# Fitting a minibinder to the helices and loops of SERP0684

How do you cover a greasy patch of protein without stranding the polar groups around it? That is the problem posed by our target, the UPF0223 protein SERP0684 from Staphylococcus epidermidis. The site mixes methionine, isoleucine and leucine with asparagine and glutamate, spread over helical surface and neighboring loop.

Here is the target: MEYQYPLDLDWTNDEMMKVIHFFNKIENYYEASVKGDEVLNAYKNFKHIVPGKADEKQIFKEFENKSGYNSYKVVQEIKKNPNQTLFSKDFD

And here is the starting minibinder, 85 residues long: SLRVKLRIYLSEDPKLAESEKKYLEELFGLLRAPVEFEPVSRNGGLRATVTVAEENAPVIIHMIKRHSSEMEVEVAEVIEEDENQ

Every structure and binding effect here is a computed estimate that only experiments could confirm. Each trial is compared with the best design so far, which I call the parent sequence.

## Around the target's N13, and a binder loop

Trial 1 is R66N. Provided this mutation is present, the binder's hold on the target is predicted to tighten slightly. On the binder's second helix, R66 hydrogen-bonds to the backbone of target L9 and W11, whereas asparagine only grazes target N13. Elsewhere, binder H62 gains contact with target M16, and binder N56 leaves target Q4. These contacts don't clearly explain the gain, but R66N enters the parent sequence.

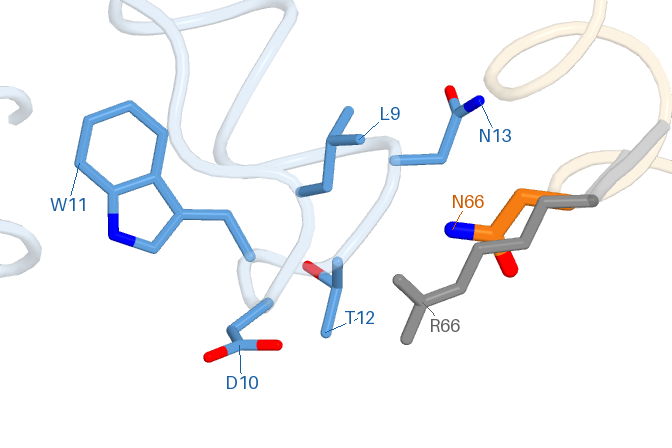
R66N is shown with the old side chain in gray, the new one in orange, and target residues including L9, W11 and N13 in blue. Each close-up shows one of several predicted models, with close polar atoms joined by dashes; only those that persist from model to model count as bonds in the text.

Trial 2 is Y23F, on the first helix. The modelled interaction with the target benefits greatly. Both rings lie against target N13 and M17, but phenylalanine lacks the hydroxyl, and the hydrogen bond to N13 goes. Binder N66 now bonds to N13, and binder M63 settles against it. Perhaps removing the hydroxyl frees N13 for better partners while preserving the nonpolar cover. We carry Y23F forward.

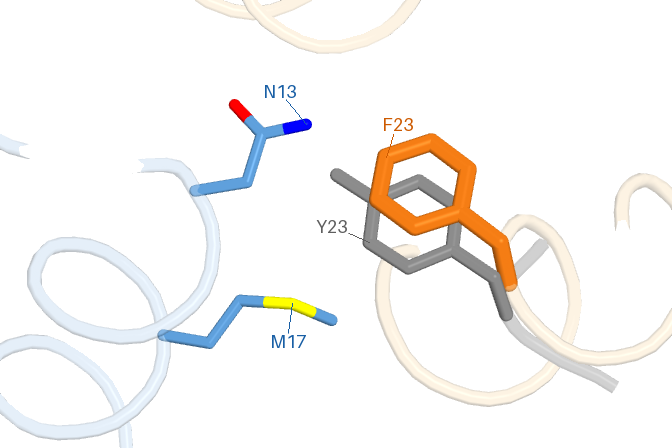
Y23F is shown beside target N13 and M17.

Trial 3 is N66R. So here's the deal with this variant: it is expected to bind about the same. Arginine trades the hydrogen bond with target N13 for its earlier bonds to the backbone of target L9 and W11. The two arrangements seem nearly equivalent, which fits the small difference in trial 1. The parent sequence keeps N66.

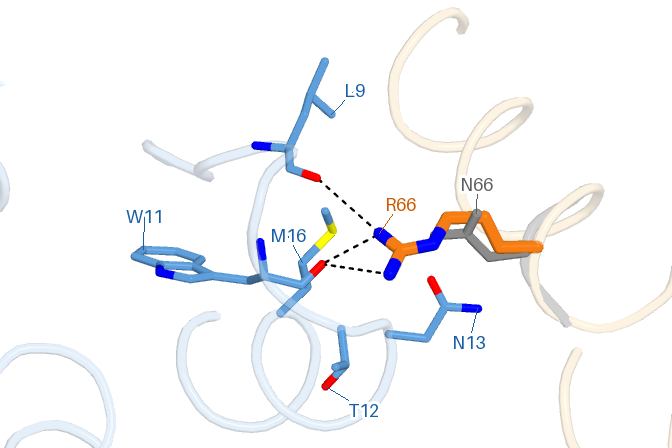
N66R is shown with target L9, W11, N13 and M16.

Trial 4 is D13E. With it present, the computed hold on the target stays about level. Neither acid makes a lasting target contact from this binder loop. The salt bridge between binder R3 and target E2 disappears at no evident cost, and the parent sequence stands.

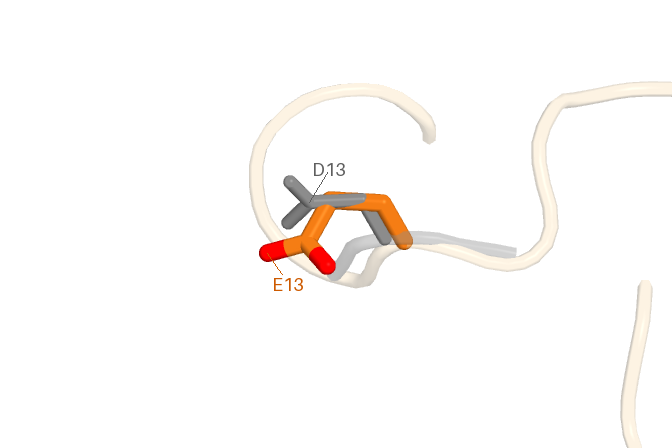
D13E is shown with no target residue near enough to draw.

Trial 5 is F23N, and the predicted interaction suffers badly. Phenylalanine rests against target N13 and M17, while the small, polar asparagine keeps no stable contact. Taken with the tyrosine result, this suggests that the position suits a sizeable hydrophobic group without a polar tip. We keep F23.

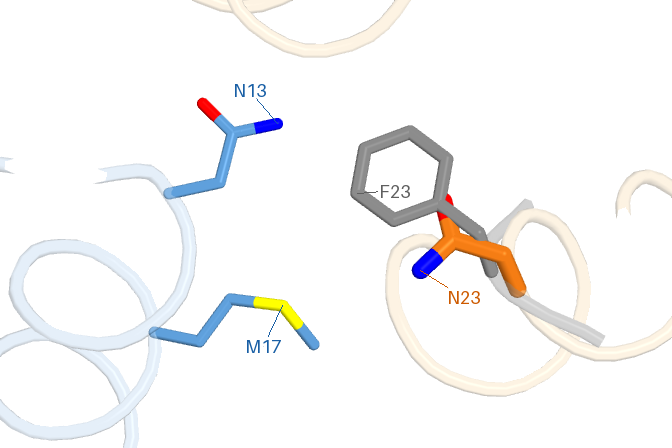
F23N is shown next to target N13 and M17.

## The second helix and an outlying strand

Trial 6 is M63I. Here's the deal: this variant is predicted to bind far worse. Isoleucine preserves the backbone hydrogen bond to target N13 and the contacts with N13 and M16, but misses target M17. Binder F23 also loses both N13 and M17. A shorter side chain that branches near the backbone plausibly cannot fill the space as flexible methionine does. M63 stays.

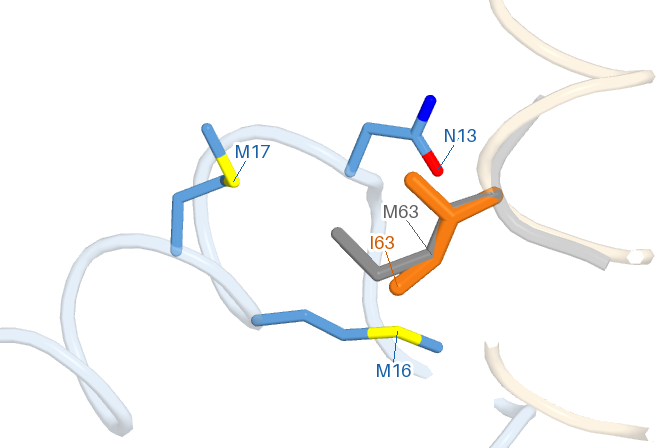
M63I is shown among target N13, M16 and M17.

Trial 7 combines H62K and N66R. Provided both are present, the modelled hold loosens sharply. Histidine leans on target L9, which lysine only brushes. Arginine regains its bonds to the target backbone and touches N13, while binder R3, A53 and N56 lose their links to target E2. Since N66R alone changes little, suspicion falls on H62K or on the pairing, which puts two positive charges a helical turn apart. Neither is kept.

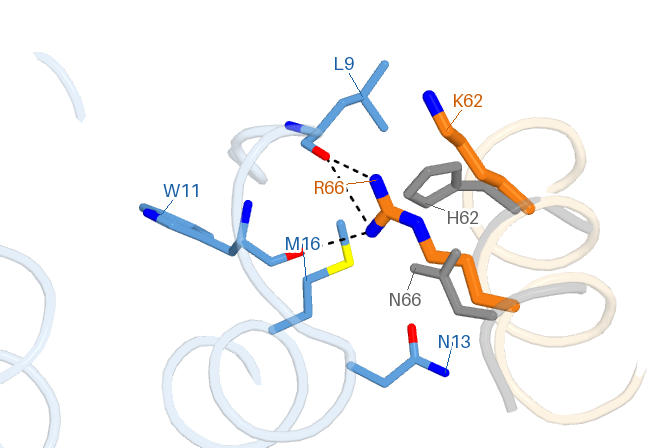
H62K and N66R are shown with target L9, W11, N13 and M16.

Trial 8 is A76V, on the fourth strand. The computed interaction is essentially unaffected. Neither alanine nor valine is in steady contact with the target, so the extra bulk presumably has nothing there to cover. The parent sequence is unchanged.

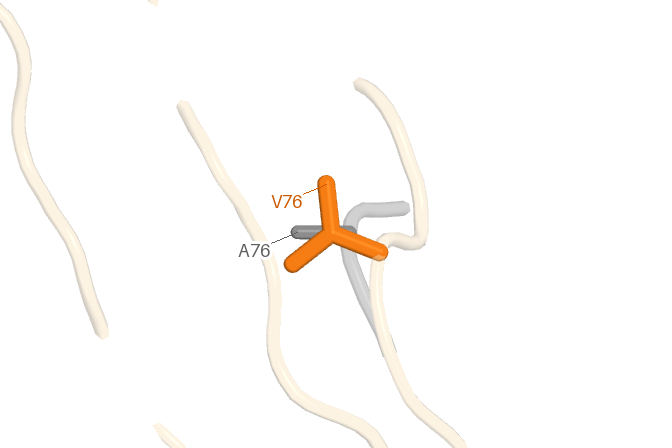
A76V is shown without target residues, as none lies close enough.

## The helical face and the target's N-terminal loop

Trial 9 pairs L30Y with A53K. The deal here is far weaker predicted binding. On the first helix, tyrosine retains leucine's contacts with target M17 and H21 and its backbone hydrogen bond to N24. On the third strand, lysine gives up alanine's backbone bond to target E2 and lies against Q4. Binder F23 also loses target M17. Crowding by the ring or a disturbed loop contact could be responsible, and we cannot separate them. Both mutations are dropped.

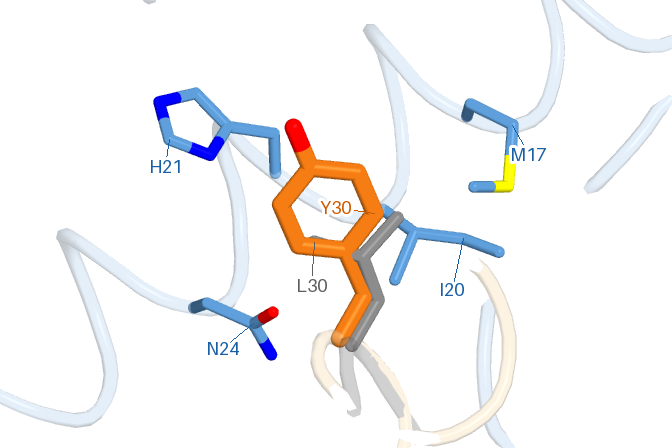
L30Y is shown facing target M17, I20, H21 and N24.

Trial 10 pairs L30I with I79V. With these present, the binder's hold is expected to loosen greatly. Isoleucine still touches target M17, but loses H21 and the backbone bond to N24. Binder position 79, on the fourth strand, has no lasting target contact either way. That points toward side-chain shape at position 30, although neither mutation is tested alone. The parent sequence stands.

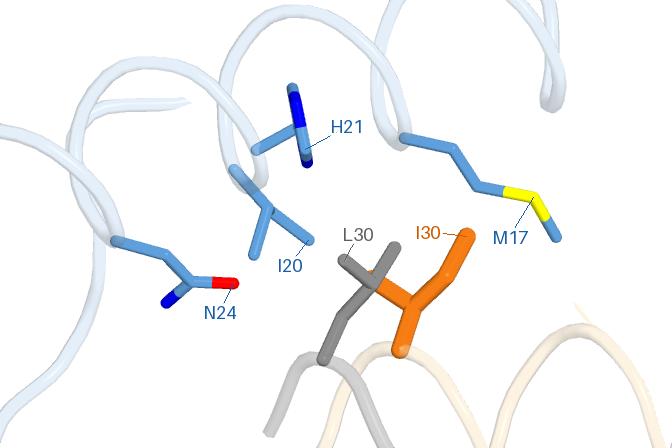
L30I is shown alongside target M17, I20, H21 and N24.

Trial 11 combines A53K and N56H, and the modelled interaction suffers severely. In the parent sequence, the A53 backbone and second-helix N56 both hydrogen-bond to target E2, and N56 also bonds to the backbone of target Y3. Now the binder shifts: lysine forms a salt bridge with target E31, and histidine bonds to target Y5 and E27.

Those sound like useful contacts, but binder L31 loses target Y5, and like charges approach each other, binder E26 near target D14 and binder R32 near target K25. The new bonds apparently fail to repay the disruption. A53K appears in two poor variants, though never alone, so its share is uncertain. We keep neither mutation.

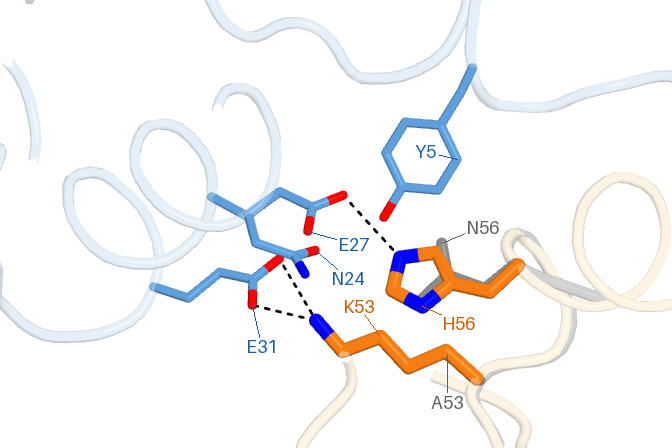
A53K and N56H are shown with target Y5, N24, E27 and E31, with the old binder laid onto the new pose.

Trial 12 is E55I, on the second helix. So here's the deal: predicted binding is about the same. Glutamate rests against target Q4, which isoleucine scarcely reaches. Binder L31 and N56 pick up target M1, while binder R3 and A53 release target E2. These changes may offset one another, and E55 remains.

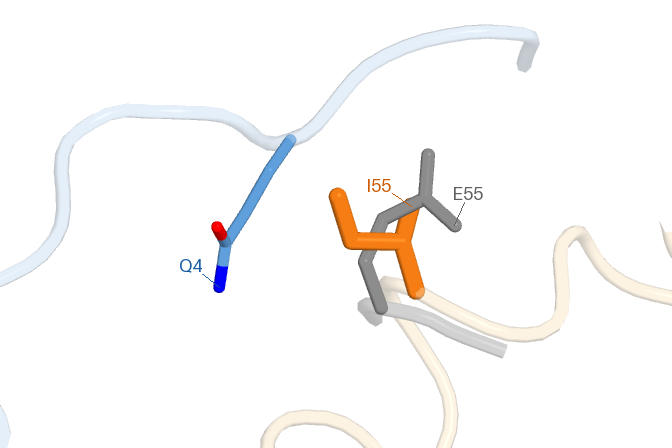
E55I is shown near target Q4.

## The nonpolar surface around target Y5, L9 and M16

Trial 13 combines L31Y and V59I. Provided both are present, the binder's hold is predicted to tighten. On the first helix, tyrosine meets target Y5 and I20, as leucine does. On the second, isoleucine keeps valine's contact with target L9 and adds M16. Binder L30 gains target I20, although binder F23 and N66 lose their links to N13, and binder M63 loses M17. Larger side chains may fill this hydrophobic region more completely, but the credit belongs to the pair. Both join the parent sequence.

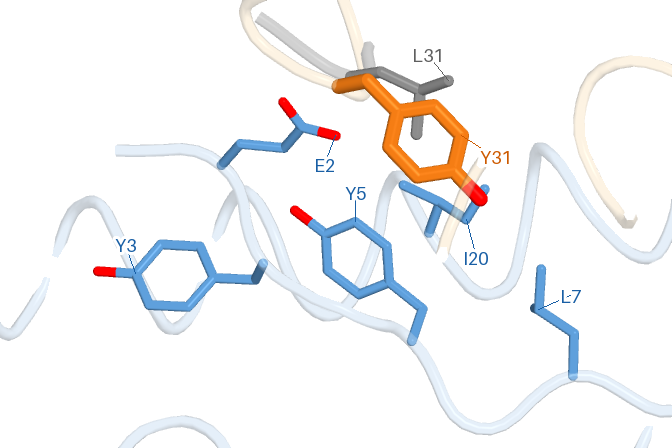
L31Y is shown with target residues including Y5, L7 and I20.

Trial 14 is I59L. The computed interaction probably suffers. Leucine keeps target M16 but contacts L7 in place of L9. Binder H62 also loses target L9, and binder L30 loses target I20, while binder M63 and N66 recover M17 and N13 respectively. Uncovering L9 may be the cost, since both valine and isoleucine reach it. We keep I59.

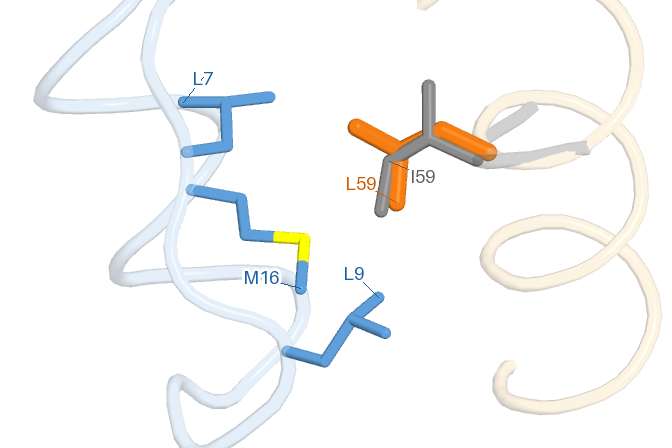
I59L is shown beside target L7, L9 and M16.

## The interface as a whole

The best design overall comes from trial 13 and carries Y23F, L31Y, V59I and R66N. It is predicted to bind far better than the start, with a confidently modelled interface.

Here is its sequence: SLRVKLRIYLSEDPKLAESEKKFLEELFGLYRAPVEFEPVSRNGGLRATVTVAEENAPIIIHMIKNHSSEMEVEVAEVIEEDENQ

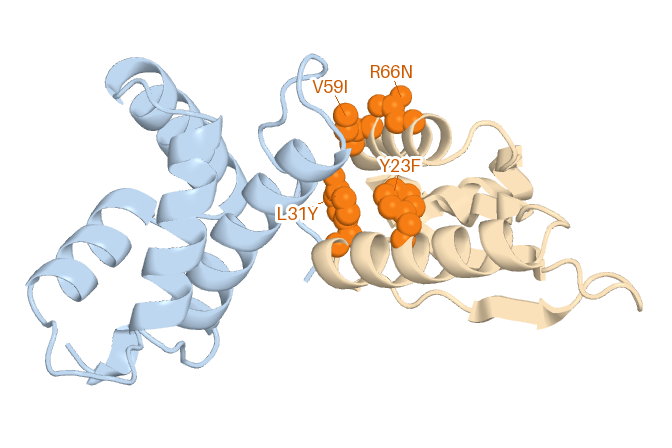
The final complex is shown with the target in pale blue, the binder in pale orange, and side chains that differ from the start as orange spheres.

So what does this target want? The predictions favor a closely fitted hydrophobic center: binder F23 against target M17, L30 across M17, I20 and H21, and a flexible M63 against N13 and M16. They favor Y31 and I59 together over target Y5, I20, L9 and M16, with binder H62 beside L9.

Around that center, the favored design keeps binder A53 and N56 hydrogen-bonded to the target's N-terminal loop, and binder R32, never varied here, paired with target E27 and E31. Binder positions 13, 55, 66 and 76 tolerate the single substitutions tried.

The predictions argue against a small polar residue at binder position 23, isoleucine at 63 and probably leucine at 59. They also disfavor the combinations that replace L30, A53, N56 or H62. Above all, they favor side chains whose shape fits the nonpolar surface, even at the price of a hydrogen bond.